# Shaping a minibinder against an FG-GAP repeat protein

The target is an FG-GAP repeat protein from Thermoleophilia, possibly a single domain of it: MRSLILATLALAALTPAAEAQPPLCAPEVIESTLIGAGHLTQDDLDADMGVNLVRCGDLTGDGATDVAFTLASGGTAGDTHFGVIQAGADGAGEVVLYKEGYKVGLARHDAKSFDVLQPHYGKRDPNCCPSSFRQTRFTWTGTTFKAGKAKTLKRAPSRFYRA

The starting design is a 65-residue minibinder: MDPGKIYLQEAWVELDGELYEIPYKEFDGVVTILIDKKYSDELADRLAEEVKRMLDFAFEYKVVR

Predicted starting complex, target first:
Amino acid sequence: MRSLILATLALAALTPAAEAQPPLCAPEVIESTLIGAGHLTQDDLDADMGVNLVRCGDLTGDGATDVAFTLASGGTAGDTHFGVIQAGADGAGEVVLYKEGYKVGLARHDAKSFDVLQPHYGKRDPNCCPSSFRQTRFTWTGTTFKAGKAKTLKRAPSRFYRA
Amino acid sequence: MDPGKIYLQEAWVELDGELYEIPYKEFDGVVTILIDKKYSDELADRLAEEVKRMLDFAFEYKVVR
């Protein structure tokens, strides 16, 4: 029993000093986090679905770096999912928002909120050319993001879809 | 991970109560931080420092103006 305790302490002492880990904002970390949470599969990645927009920052006011993201569909639907992963105390990510959308764009609003943009099609609008866009504000509640009332915009501000 | 895939990445930086959206690109182990020339040199240096801190990763960094 004492030898096992000493071996346990030696294993703890032999634990490598923390090397820099890939940040939560790394696309591969986002994807692996979503797979671990059951939102994404390897089959989805193989079908060209995967992270597109990455928005790295403290979105929850805890001083840790979080990430807002989109998932590309790989097709004409553009980005079809969006969400937020919050950094935990150990650096592991928790998915605190995951929603379906259509041609999703993201932009910062303030320290604890961001805006989601999606096309809003009139009955006869072609897929390329929506008549308007809907902007929805997501605000941090302390545990997740809550959608506010959507606003209608005539045009898409470019900042929603830019690198 | 698809090594040929291009991602659209921004850091959402807060300095002195102001919010900044700072584009960056990762390629071949190098993170290139893209800082608009409209910012003063002092502000650009502070923004780049914050982006490096937020990414918290042993990358090589470049700052491009």

The site centres on the target strand running from Val54 to Asp58, which pairs with the binder's first strand. Around it, the target offers hydrophobic side chains such as Leu59 and Phe114, several arginines (Arg55, Arg108, Arg159 and Arg162), and a stretch from Pro23 to Glu28.

All structures and binding changes here are computed predictions, not laboratory observations. Each candidate is made from the current lead, the best design so far, and compared with it.

## The binder's strands and their flanks

The first candidate combines Glu10Arg and Glu21Asn. Binder Glu10 forms salt bridges with target Arg55 and Arg162, and binder Glu21 also pairs with Arg162. Do these replacements reduce predicted binding? Yes, sharply. No reliable bound arrangement emerges, probably because two acids are lost and a positive charge arrives among arginines.

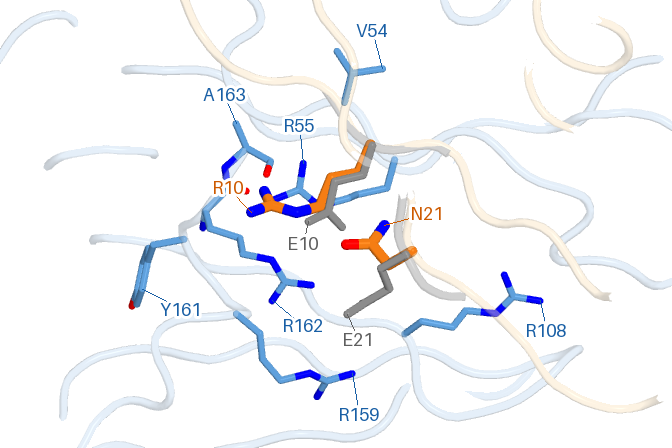
Glu10Arg and Glu21Asn are overlaid on the lead's pose, with old side chains gray, new ones orange, and target residues, including Arg55, Arg108 and Arg162, blue. Only one of the repeated predictions is pictured each time, with dashes for its possible hydrogen bonds; the text counts only contacts that most of the models share.

Glu10Gln alone alters the binder's link to target Arg55 and Arg162. Would this be a stronger or a weaker candidate? Much weaker, the model suggests, and it cannot place the binder confidently. Glutamine has nearly glutamate's shape, so the missing charge is the likely cause.

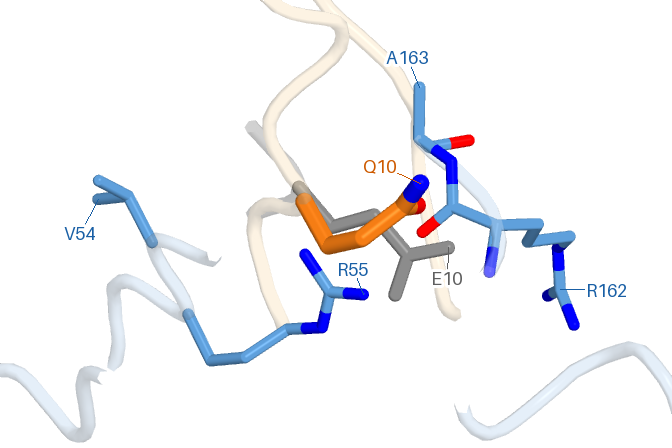
Glu10Gln is overlaid beside target Arg55 and Arg162.

Tyr24Arg replaces a second-strand residue that grazes target Cys25, Val54 and Cys56, while Phe57Tyr changes a loop residue resting on target Pro23. Does the pair weaken or strengthen the modelled association? It weakens it greatly, leaving the binder's position uncertain. Both add polarity near nonpolar surfaces, so either could be responsible.

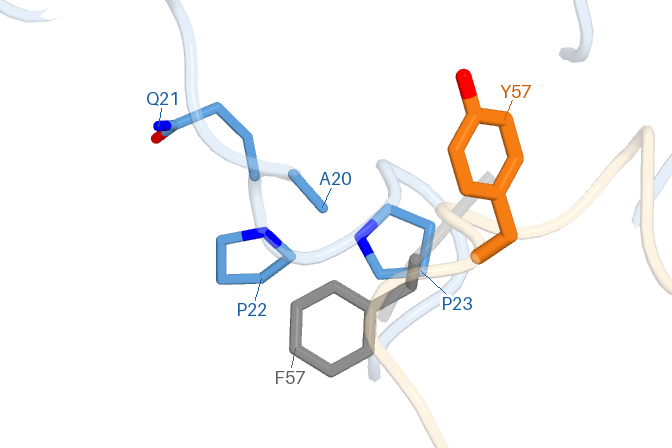
Phe57Tyr is overlaid near target Pro22 and Pro23.

Binder Leu19, on the second strand, lies against target Arg108 and Asp110. Does Leu19Asp reduce predicted binding? Yes, severely, and no convincing complex forms. An acid might seem a good partner for that arginine, but repulsion from the target's aspartate may outweigh the attraction.

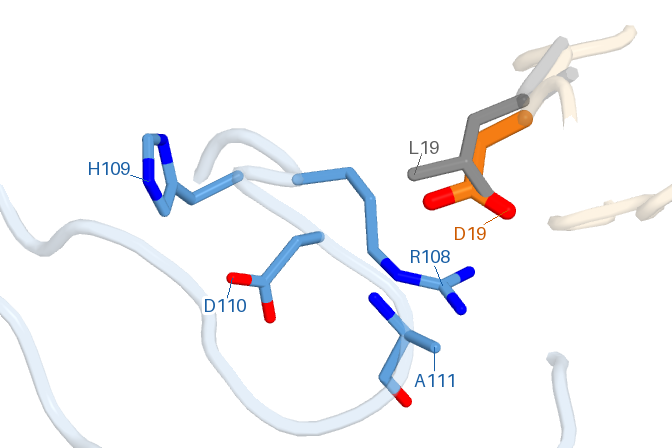
Leu19Asp is overlaid beside target Arg108 and Asp110.

Binder Phe59 sits in a loop with no lasting target contact. Would Phe59Trp make a stronger or a weaker candidate? Neither; the prediction is about the same. The larger ring finds no steady partner either, and the starting design remains the current lead.

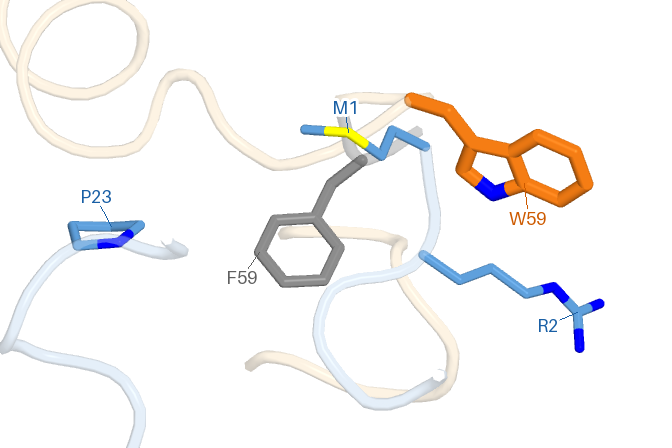
Phe59Trp is shown with target Met1, Arg2 and Pro23.

Tyr24Glu changes the tyrosine skimming target Cys25, Val54 and Cys56, and Met54Asn changes a helix residue touching target Thr65. Do they weaken or strengthen the computed association? They weaken it greatly, with no dependable pose. Lost hydrophobic surface is a plausible cause, though the two effects cannot be separated.

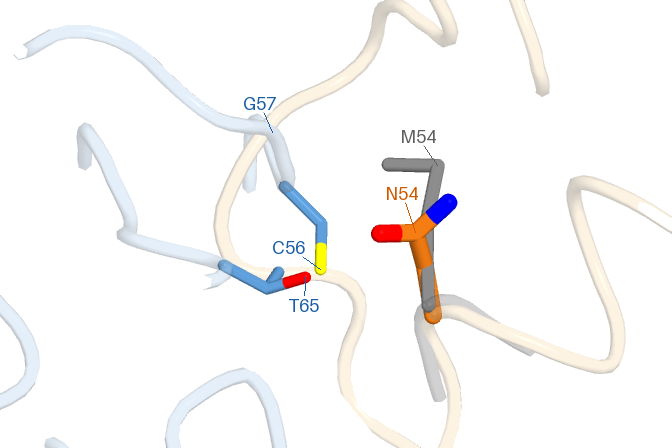
Met54Asn is overlaid near target Cys56, Gly57 and Thr65.

Next come Glu10Lys, at the salt bridges to target Arg55 and Arg162, and Leu19Pro, beside target Arg108 and Asp110. Do they reduce predicted binding? Yes, by a wide margin, and the binder's placement is unresolved. Lysine probably repels the arginines, while proline, which lacks a backbone amide hydrogen, may disrupt the binder's sheet.

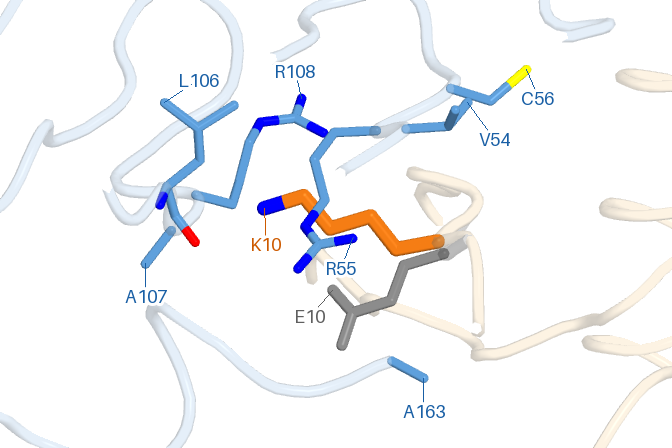
Glu10Lys is overlaid near target Val54, Arg55 and Arg108.

Binder Glu21 hydrogen-bonds to the backbone of target Arg108 and pairs with target Arg162. Would Glu21Gln, with Phe59Met at the unengaged loop position, be stronger or weaker? Far weaker, by prediction, with no trustworthy pose. The lost charge is the likelier culprit, although this candidate does not isolate it.

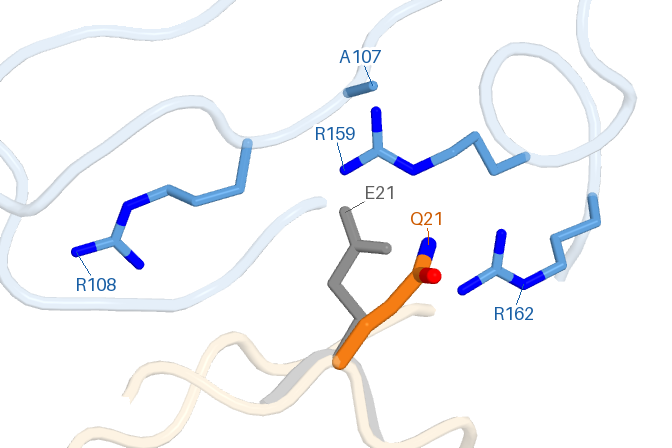
Glu21Gln is overlaid among target Arg108, Arg159 and Arg162.

## The paired strand and the surface around target Arg108

Leu8Val changes a first-strand residue that makes backbone hydrogen bonds with target Asn52 and Val54 and touches target Leu53 and Ala163. Glu10Asn removes the acid facing target Arg55 and Arg162. Does the combination weaken or strengthen the modelled association? It weakens it drastically, and no clear complex emerges. Losing the acid could suffice, as Glu10Gln suggests, so valine's effect is unknown.

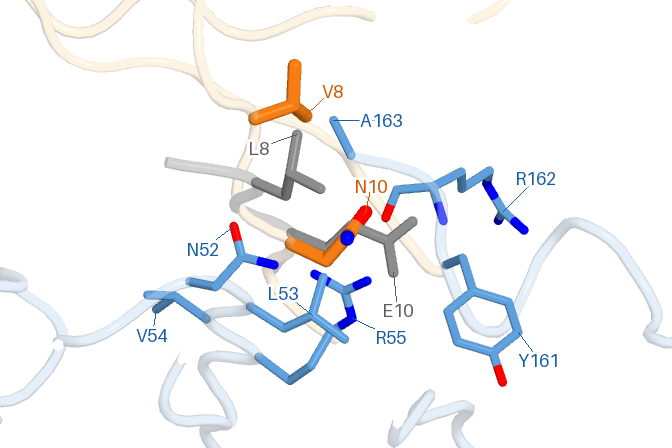
Leu8Val and Glu10Asn are overlaid along target Asn52 to Arg55.

Between those positions, binder Gln9 leans on target Val54. Does Gln9Gly reduce predicted binding? No, it increases it, and this candidate becomes the current lead. Glycine only brushes target Val54, Arg55 and Ala163. Binder Phe57 gains contact with target Cys25 and Ala26, while binder Tyr7 and Leu8 give up contacts with target Val51 to Leu53. Removing the side chain may let the binder settle differently against the strand.

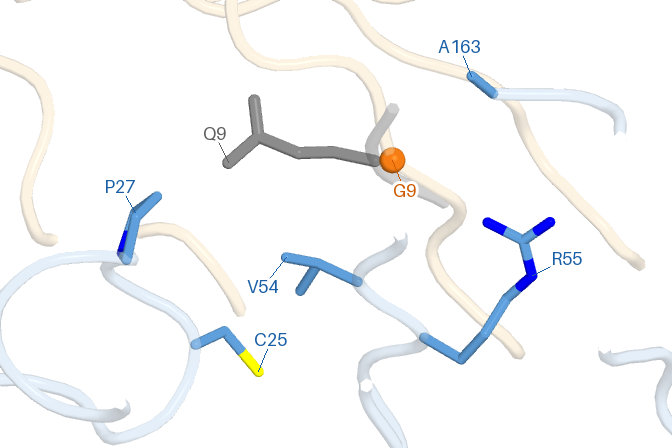
Gln9Gly is shown with target Val54, Arg55 and Ala163.

In this lead, binder Glu21 pairs with target Arg159 and Arg162, and binder Phe57 covers target Pro23, Cys25 and Ala26. Would Glu21Arg with Phe57Ser be stronger or weaker? Much weaker, according to the model, which finds no reliable pose. Charge repulsion and the loss of aromatic packing could both contribute.

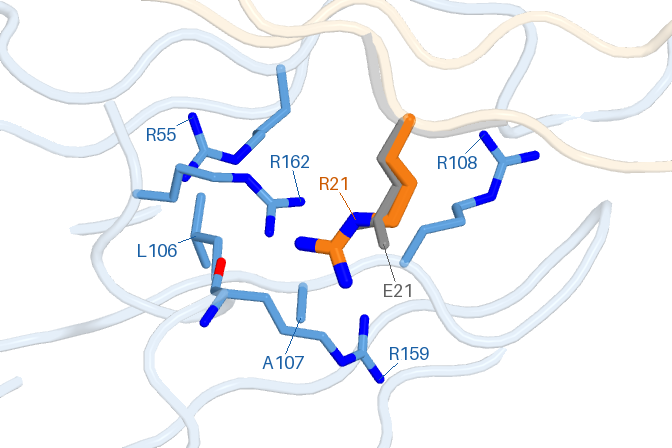
Glu21Arg is overlaid among target Arg108, Arg159 and Arg162.

Glu14Thr replaces a first-strand residue just reaching target Ala111, and Leu19Thr replaces the leucine against target Arg108 and Asp110. Do they weaken or strengthen the predicted association? They strengthen it, and both join Gln9Gly in the current lead. Binder Thr14 has no steady contact, and Thr19 rests on target Arg108. Binder Glu10 loses its salt bridge to target Arg55, and binder Glu21 its hydrogen bond to target Arg108, so the contacts do not explain the gain. Threonine's preference for strands may help.

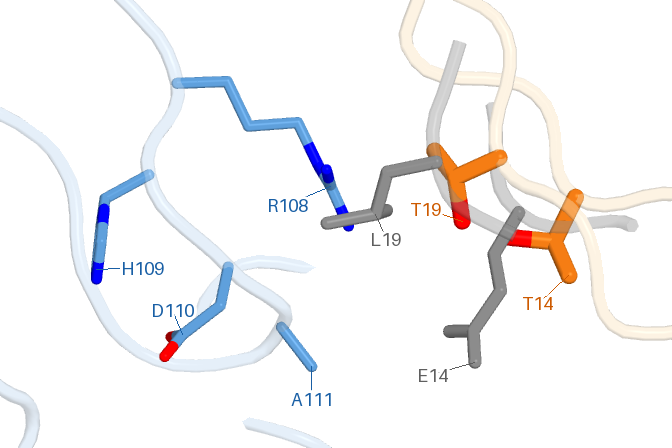
Leu19Thr and Glu14Thr are shown with target Arg108 to Ala111.

Binder Trp12 nestles against target Arg55, Leu59, Ala107 and Arg108, while its backbone pairs with target Cys56. Does Trp12Leu reduce predicted binding? Yes, heavily, leaving no well-defined complex. Leucine is hydrophobic too, but probably too small to span the surface that tryptophan's two rings cover.

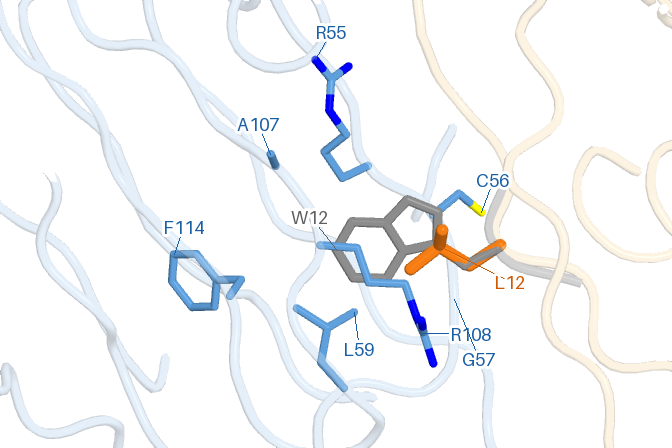
Trp12Leu is overlaid among target Arg55, Leu59, Ala107 and Phe114.

## Around target Cys25 and Cys56

Pro23Met changes a second-strand binder residue grazing target Ala163, and Phe57Trp enlarges the ring lying on target Pro23, Cys25, Ala26 and Pro27. Would this candidate be stronger or weaker? Weaker, the model indicates. The binder shifts, its new tryptophan keeps only target Pro23, and its new methionine merely skims target Arg162 and Ala163. Binder Met54 and Leu55 also lose target Cys56. The bigger ring may fit poorly, though neither replacement is tested alone.

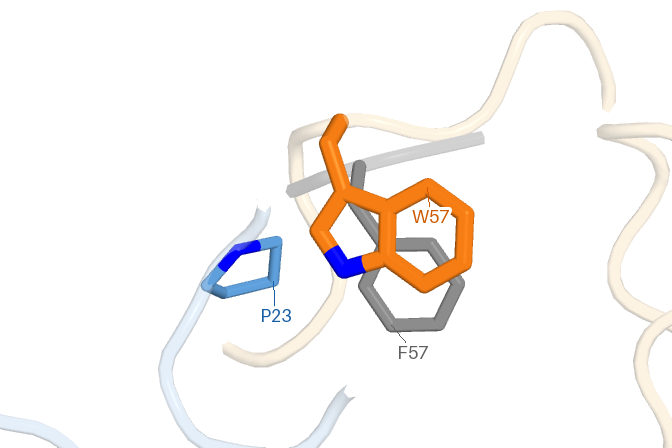
Phe57Trp is shown beside target Pro23, with the old binder laid onto the new pose.

Leu8Lys alters a residue that pairs with the backbone of target Val54 and touches target Ala163, while Met54Ile alters the helix contact with target Cys56 and Thr65. Do they weaken or strengthen the computed association? They strengthen it greatly, and both enter the current lead.

Binder Lys8 keeps the Ala163 contact but loses the backbone pairing, and binder Ile54 sits on target Cys56 and Gly57. Binder Glu10 regains target Arg55 and binder Trp12 reaches target Ala68, although binder Leu55 and Phe57 lose some packing. Isoleucine may fit snugly against the target's strand, and lysine may suit the nearby carboxyl end of the modelled target chain, but the credit cannot be divided.

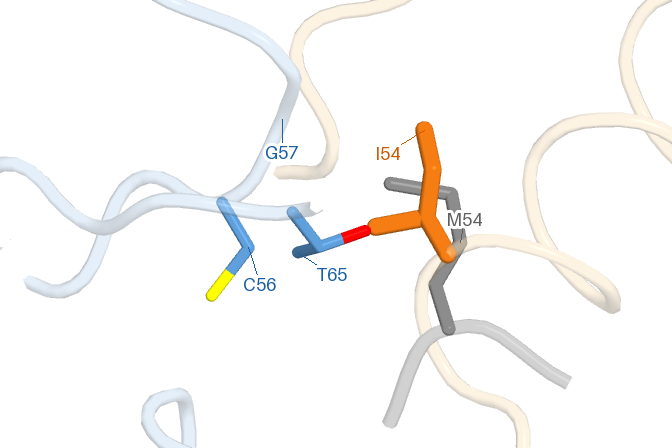
Met54Ile is shown with target Cys56, Gly57 and Thr65.

Lys8Val changes the contact with target Ala163, and Trp12Asp replaces the ring lying against target Leu59, Ala68, Leu106, Phe114 and their neighbours. Do they reduce predicted binding? Yes, steeply, and the binder has no reliable placement. A small acid on that hydrophobic surface is the likelier cause, in line with Trp12Leu.

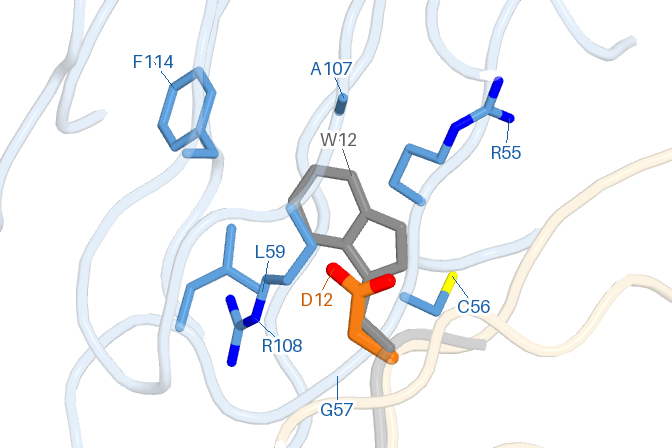
Trp12Asp is overlaid among target Leu59, Ala107 and Phe114.

Arg53Gln changes a helix residue that brushes target Gly63, and Leu55Gln changes a loop residue resting on target Cys25. Would this candidate be stronger or weaker? Weaker, by prediction. Binder Gln53 has no steady partner, Gln55 only grazes target Cys25 and Cys56, and binder Ile54 loses target Gly57. Looser nonpolar packing may explain this, though either replacement could contribute.

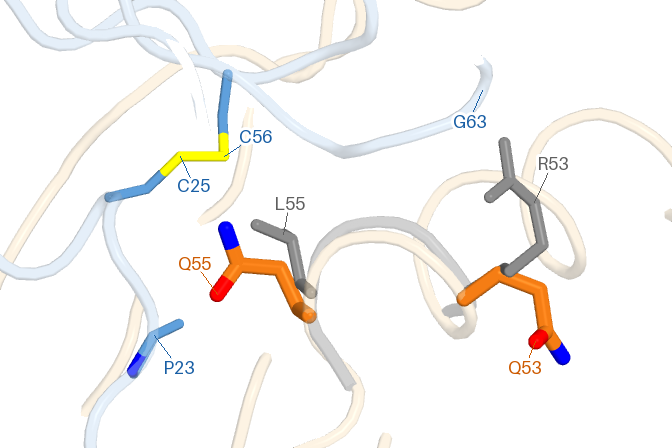
Leu55Gln and Arg53Gln are shown with target Cys25, Cys56 and Gly63.

## The interface as a whole

The best design in the series carries Leu8Lys, Gln9Gly, Glu14Thr, Leu19Thr and Met54Ile. It ranks far above the start, with a confidently predicted interface.

Its sequence is: MDPGKIYKGEAWVTLDGETYEIPYKEFDGVVTILIDKKYSDELADRLAEEVKRILDFAFEYKVVR

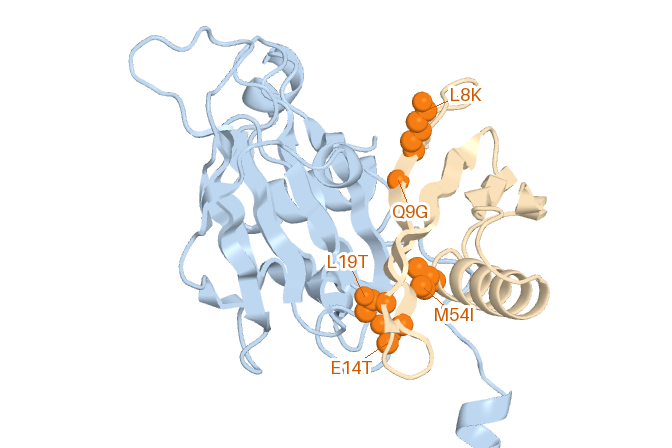
The whole complex shows the target in pale blue and the binder in pale orange, with side chains that differ from the start as orange spheres.

The predictions favor a binder strand that pairs with target Val54 and Cys56 and presents two side chains: an acid at position 10 for target Arg55 and Arg162, and a tryptophan at 12 for the hydrophobic surface around target Leu59. A second acid at binder position 21, facing target Arg159 and Arg162, also appears important, though it is only changed alongside other residues.

Around that core, they favor glycine at binder position 9, threonines at 14 and 19 together, and Lys8 together with Ile54. Nonpolar binder Leu55 and Phe57 seem worth keeping against target Cys25 and Pro23, while binder position 59 tolerates a larger ring. They argue against neutral or positive replacements for Glu10 and Glu21, a smaller residue in place of Trp12, an aspartate at 19 and, more tentatively, charged or more polar residues at binder positions 24, 54, 55 and 57.